A tyrosine, one residue from the end of the target's chain, lay where a short helix met the edge of a β-sheet. The target was an 8-oxo-dGTP diphosphatase from Bacteroidota, and the binder was a 113-residue nanobody. Every structure and every shift in binding described here came from computation, and none was checked by experiment.

Target sequence: MKHYKVVAAVIEHEGAVLCTQKGEHNYPYLSYKYEFPGGKVEHGERDEDALIREIDEELALCIRVNRKIAVVNHQYPDFMITLTAFHCNSTSREVTLVEHLHAVWLPKEKLKTLAWAAADQPILQYL

Starting nanobody sequence: QVQLQESGGGLVQPGGSLRLSCAASGTIFNLDLLGWYRQAPGKERELVASITREGTTVYAESVEGRFTISRDNVKNTLYLQMNSLKPEDTAMYYCRDLDSDSWGQGTQVTVSS

The two are predicted to dock like this:
Amino acid sequence: MKHYKVVAAVIEHEGAVLCTQKGEHNYPYLSYKYEFPGGKVEHGERDEDALIREIDEELALCIRVNRKIAVVNHQYPDFMITLTAFHCNSTSREVTLVEHLHAVWLPKEKLKTLAWAAADQPILQYL
Amino acid sequence: QVQLQESGGGLVQPGGSLRLSCAASGTIFNLDLLGWYRQAPGKERELVASITREGTTVYAESVEGRFTISRDNVKNTLYLQMNSLKPEDTAMYYCRDLDSDSWGQGTQVTVSS
Repeated sequence: MKHYKVVAAVIEHEGAVLCTQKGEHNYPYLSYKYEFPGGKVEHGERDEDALIREIDEELALCIRVNRKIAVVNHQYPDFMITLTAFHCNSTSREVTLVEHLHAVWLPKEKLKTLAWAAADQPILQYL
Repeated sequence: QVQLQESGGGLVQPGGSLRLSCAASGTIFNLDLLGWYRQAPGKERELVASITREGTTVYAESVEGRFTISRDNVKNTLYLQMNSLKPEDTAMYYCRDLDSDSWGQGTQVTVSS
């Protein structure tokens, strides 16, 4: 079974957290789920640099990566994922959706109202 | 109403290991999400690790790679294997059923330097 190792950004701006929604996906358990944006770390790339690059590519958003929060290990039906979550700040809430269907900025107490991807859900326990 | 009982705490030298256990009993629900929390003197209680019935784990950065959470769904028992212990791991450790917000009484872990 394939095992993906990814980084994710919990991006905060003035007390709100960025939540991004996936579009339709070949795996139904990922379709239209909310996630913390991020991606795979490229060979030789630092985790923080990977986050800055991925967030710029996916959202055209400039972030500062502050610290590692938590590590999630989850097995989906078709693959395993290890997701390392980082707390980040942005200077703006303006995003350009390159791949995501939707984005919303929510205060921490409202995060549980969204339908999160299963690997992202445990991160809420730290926020 | 679920009742939780921790065990396995104690005094250990830096670099040592301990295994904590938490037995769940009483009124039955599904125990979907169980976790270990810790509280050091003068600090807030913090989530160390949690695990779902299906085996999804999350670890705080401070313990990742050193601690392993696991559970036995037949015995309704939660475990925490603690390796490479540091003085900073000294705390009262609590078992929690996150769905019912039920807590155990705690077990003390002391890592003496």

Residues are numbered sequentially along each chain, without an antibody numbering scheme. The site had two parts: a strand running from K68 to H74, and a helix bearing P122, Q125 and that tyrosine, Y126. The nanobody lay along the strand, its T57, Y59 and E61 pairing backbone to backbone with target N73, V71 and I69. Binder L47, S50, V58 and A60 met the helix.

Each trial made one substitution in the reference, meaning the best design up to that point. The starting nanobody was the first reference.

Trial 1 made T57Y in CDR2. Besides its backbone pairing, the threonine had formed a further hydrogen bond with target N73. With T57Y present, the binder's hold on the target was predicted to loosen sharply. The variant could not be placed reliably, so its contacts were unknown. A bulky ring may have been hard to accommodate where the two backbones ran so close.

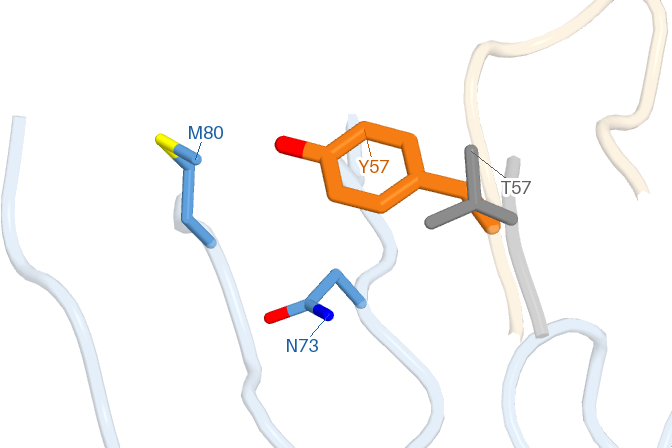
T57Y beside target N73 and M80, with the old side chain in gray, the new one in orange and target residues in blue. These views use one predicted model apiece and draw its polar contacts as dashes; the text follows the consensus of the predictions, so the two can differ.

Trial 2 made T56V, one position earlier. The threonine had rested against target H74 and hydrogen-bonded to it. The takeaway for T56V was a steep decline in predicted binding. No dependable bound arrangement emerged. Valine has nearly the shape of threonine, with a methyl in place of the hydroxyl, so the comparison suggested that the hydroxyl's bond to the histidine mattered.

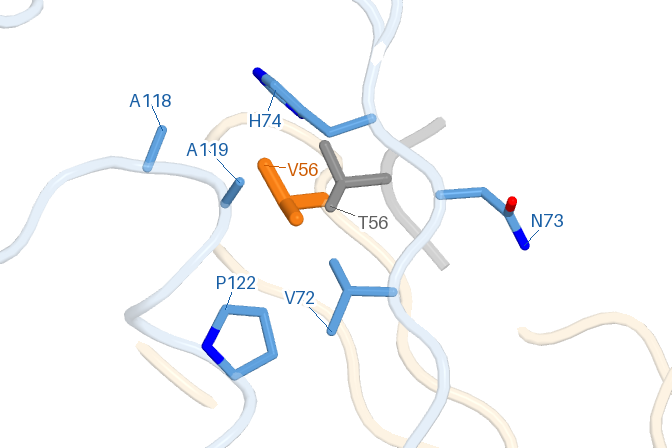
T56V with target V72, N73, H74, A118, A119 and P122.

Trial 3 made T56N, exchanging the same partner of target H74 for an amide. For T56N and the target, the forecast was strongly unfavorable. The model left the binder's position uncertain. Asparagine can form hydrogen bonds, but its polar atoms sit farther from the backbone and it lacks threonine's β-branch. Polarity apparently had to come with a suitable geometry.

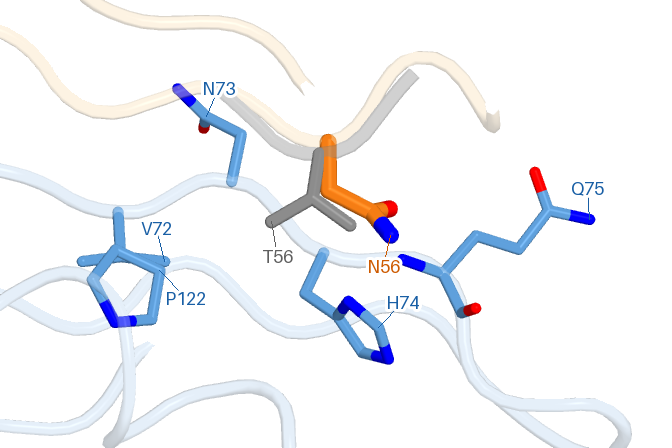
T56N laid onto the reference's pose, with target V72, N73, H74, Q75 and P122.

Trial 4 made Y59L in CDR2, where the tyrosine had paired with target V71 through the backbone. Placed in the reference, Y59L seemed highly unfavorable to predicted binding. The leucine kept that pairing. Nearby, a backbone hydrogen bond to target Y126 passed from binder A60 to V58, and binder E61 came to rest against target I69. These changes did not clearly explain the loss, though the tyrosine ring may have been supporting the binder's own strand.

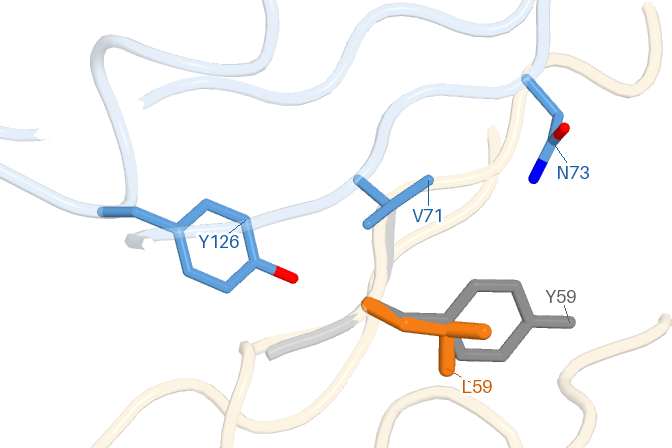
Y59L with target V71, N73 and Y126.

Trial 5 made G55K in the CDR2 turn, where the glycine had only grazed target N73. The modelled interaction between the target and the G55K variant suffered badly. The lysine made the same marginal contact, so the interface offered no explanation. Glycine can adopt backbone angles that strain other residues, and the turn may have needed that freedom to present T56 and T57.

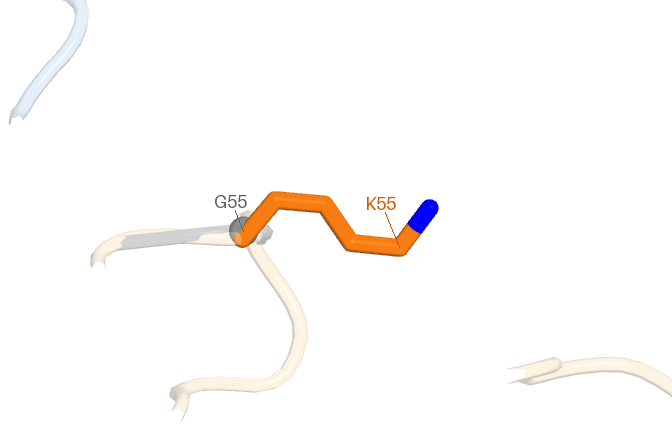
G55K, with no target residue close enough to be drawn.

Trial 6 made T56I, at the threonine that lay against target H74 and bonded to it. With isoleucine there, the binder's hold was expected to become far looser. The calculation found no trustworthy placement. Isoleucine retains the β-branch but, like valine, has no hydroxyl, and its extra carbon apparently could not make up for that.

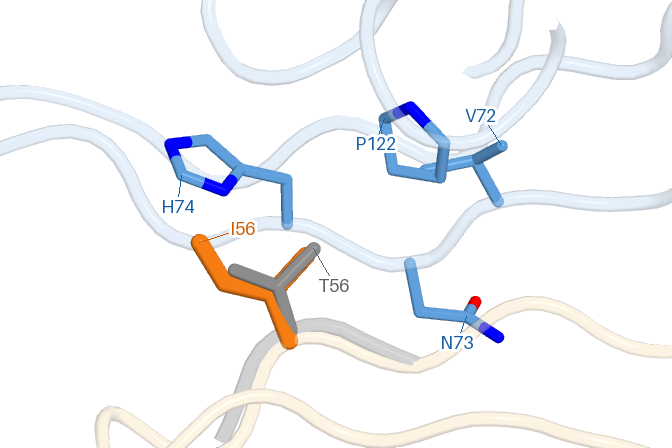
T56I laid onto the reference's pose, with target V72, N73, H74 and P122.

Trial 7 made L33N in CDR1. The leucine had only just reached target Q125. The takeaway for L33N was that predicted binding improved, and this variant became the reference. The asparagine formed a hydrogen bond with Q125. A side chain with a polar group plausibly made a better neighbor for the glutamine's amide than a purely hydrocarbon one that hardly met it.

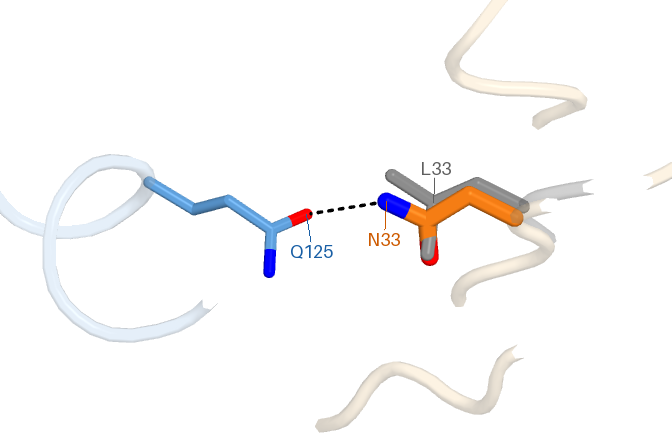
L33N beside target Q125.

Trial 8 made L98F in CDR3, where the reference's leucine leaned on target Q125. The computed verdict on L98F and the target was favorable, so it joined L33N in the reference. The phenylalanine also lay against Q125, while the hydrogen bonds around it rearranged. Binder S50 gave up Q125 and bonded to target Y126, partly through backbone atoms, and the backbone bond to Y126 moved from binder A60 to V58. The broad, flat ring may have covered the glutamine better and settled the binder differently on the helix.

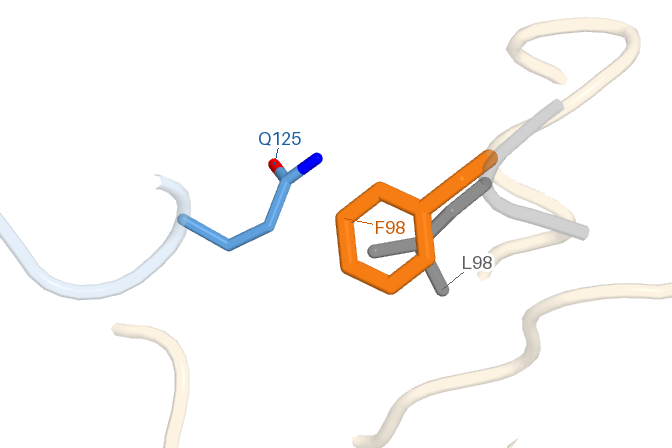
L98F beside target Q125.

Trial 9 made S50D at the start of CDR2, where the serine now hydrogen-bonded to target Y126. In this reference, S50D appeared very unfavorable to computed binding. The aspartate kept those bonds and also pressed against the tyrosine, so no lost contact accounted for the result. A larger, charged group was probably costly in this enclosed spot, since a carboxylate sheds its water reluctantly.

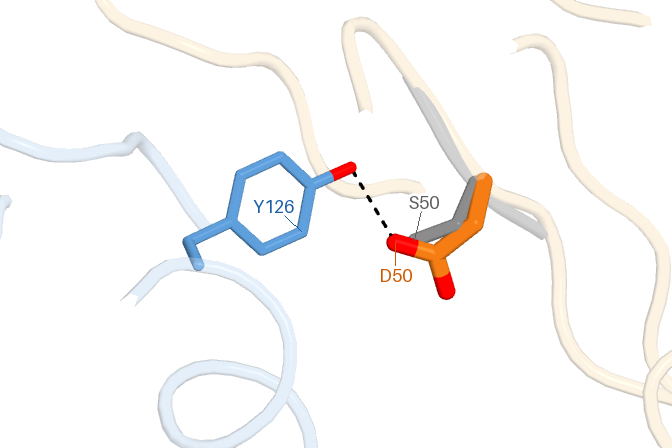
S50D beside target Y126.

Trial 10 made T57S, removing a methyl from the threonine that paired with target N73 and bonded to it. The predicted interaction between the target and the T57S variant was essentially unaffected, and the reference kept its threonine. The serine preserved both the backbone pairing and the additional hydrogen bond. Read alongside T57Y, this suggested that a small side chain with a hydroxyl sufficed and the methyl added little.

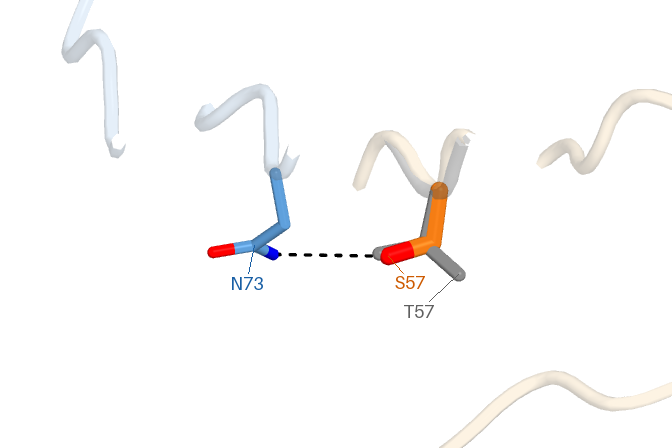
T57S beside target N73.

Trial 11 made Y59R, at the tyrosine whose backbone paired with target V71. With Y59R in place, the binder's hold was predicted to weaken greatly. The pairing survived, but the bonds at the helix reverted: binder S50 left target Y126 for Q125, and A60 took back the backbone bond from V58. Leucine and arginine had both kept the pairing and both fared poorly, which pointed to some role for the tyrosine side chain that the contacts did not reveal.

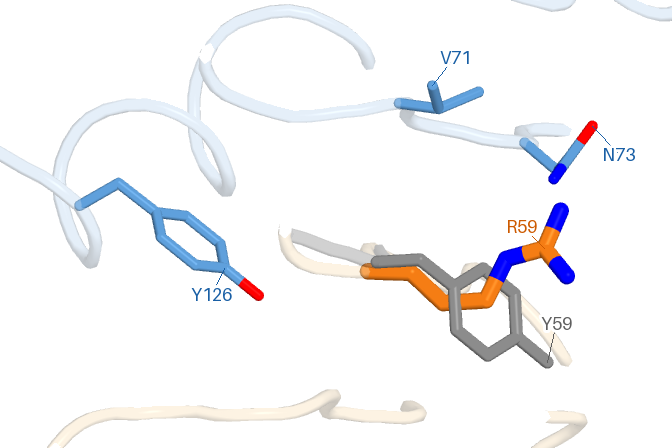
Y59R with target V71, N73 and Y126.

Trial 12 made T56F, offering an aromatic ring in place of the threonine bonded to target H74. The takeaway for T56F was a severe deterioration in modelled binding. No convincing complex was obtained. Phenylalanine can stack with histidine in principle, but here it removed the hydroxyl and added bulk that probably did not fit.

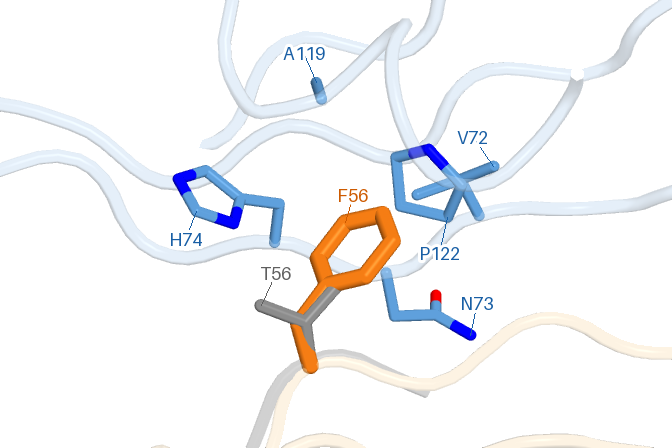
T56F laid onto the reference's pose, with target V72, N73, H74, A119 and P122.

Trial 13 made V58P in CDR2. The valine had nestled among target V72, P122 and Y126, with a backbone hydrogen bond to the tyrosine. For V58P and the target, the prediction was heavily unfavorable. The binder's placement became unreliable. Proline has no backbone NH and restricts the chain's angles, so it likely disrupted the stretch that paired with the target on both sides of it.

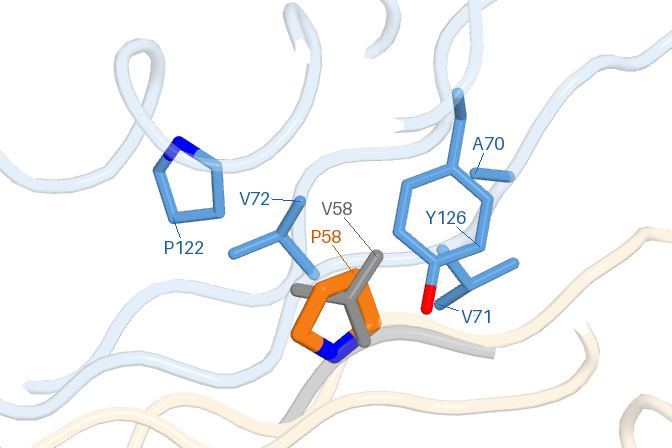
V58P laid onto the reference's pose, with target A70, V71, V72, P122 and Y126.

Trial 14 made S50R, replacing the serine bonded to target Y126 with a long, positive side chain. Set into the reference, S50R seemed deeply unfavorable to predicted binding. The model could not settle on a bound position. Since aspartate had also done badly, neither sign of charge appeared welcome, although size alone might have explained both results.

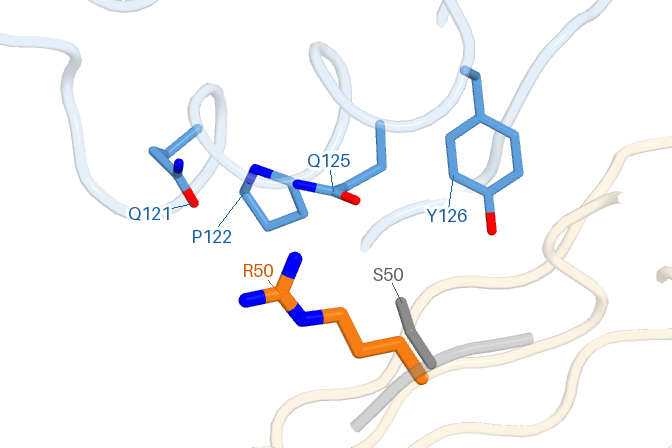
S50R with target Q121, P122, Q125 and Y126.

Trial 15 made V58A, shortening the valine that touched target V72, P122 and Y126. The computed interaction between the target and the V58A variant benefited, and the substitution was carried into the reference. The alanine still met V72 and Y126 and kept the backbone bond, but no longer reached P122. Valine may have been a little crowded between strand and helix, and alanine could have eased the fit while, unlike proline, leaving an ordinary backbone.

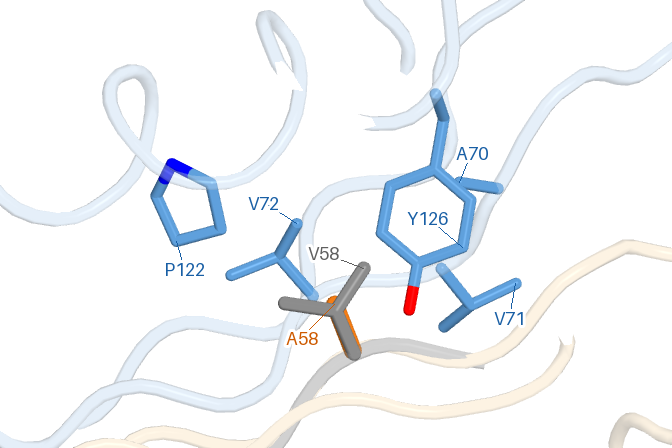
V58A with target A70, V71, V72, P122 and Y126.

Trial 16 made N33Y. In the current reference, the asparagine only brushed target Q125, and its earlier hydrogen bond was no longer seen. With N33Y present, the binder's hold was expected to stay about the same, and asparagine was retained. The tyrosine lay against Q125 without evident gain. This position seemed tolerant of size, and its contribution probably did not depend on one particular hydrogen bond.

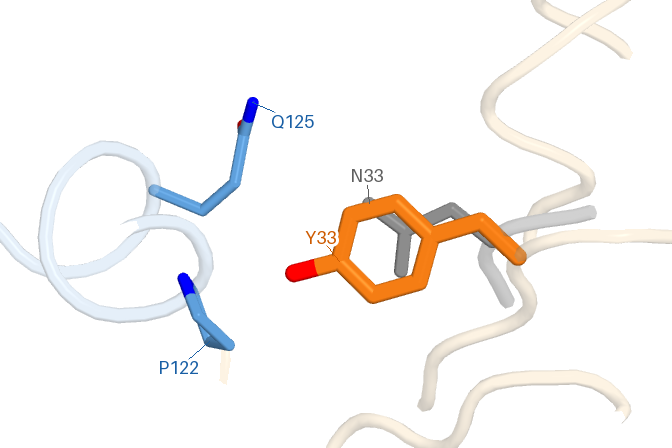
N33Y with target P122 and Q125.

Trial 17 made T56M, putting a flexible side chain where threonine touched and bonded to target H74. The takeaway for T56M was that predicted binding fell drastically. The variant could not be positioned with any assurance. Flexibility was apparently no remedy, and what methionine shared with the other replacements here was the absence of a hydroxyl close to the backbone.

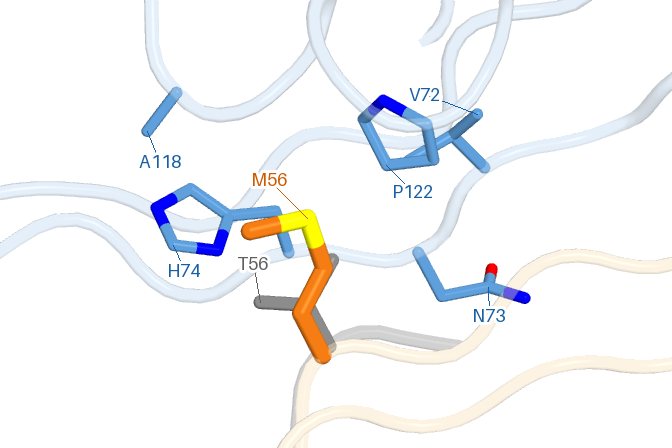
T56M with target V72, N73, H74, A118 and P122.

The best design overall carried L33N, L98F and V58A. Its interface was modelled with confidence, and it was predicted to bind far better than the starting nanobody.

Final nanobody sequence: QVQLQESGGGLVQPGGSLRLSCAASGTIFNLDNLGWYRQAPGKERELVASITREGTTAYAESVEGRFTISRDNVKNTLYLQMNSLKPEDTAMYYCRDFDSDSWGQGTQVTVSS

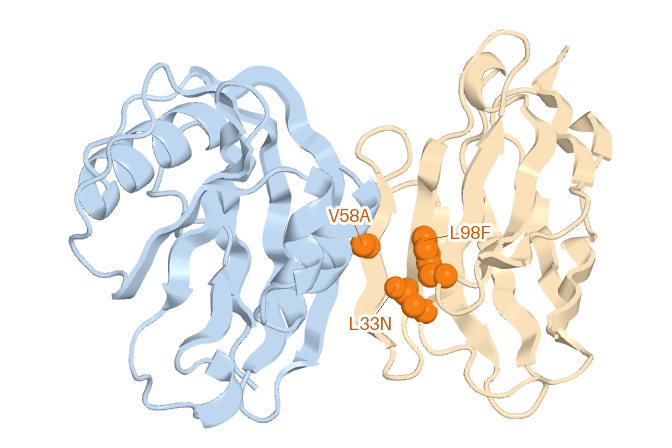
The whole final complex, with the target in pale blue, the binder in pale orange and the side chains that differ from the start as orange spheres.

Taken together, the predictions favored a binder that ran along the target's strand, with positions 57, 59 and 61 pairing with N73, V71 and I69. They favored threonine at binder position 56, facing target H74, over every alternative tried, and threonine or serine at 57. Glycine at 55 and tyrosine at 59 were best kept, although their contacts did not show why. Binder L47, A60, E61 and E64 also touched the target, but their side-chain preferences went untested.

Around target Y126, the predictions favored small residues on the binder: serine at 50 for hydrogen bonding and alanine at 58 for a close fit. Beside target Q125 there was more room, with phenylalanine preferred at binder position 98 and either asparagine or tyrosine serving at 33. The changes to avoid, by the same predictions, were a larger, charged residue at 50, lysine at 55, loss of the threonine at 56, a bulky ring at 57, proline at 58, and leucine or arginine at 59.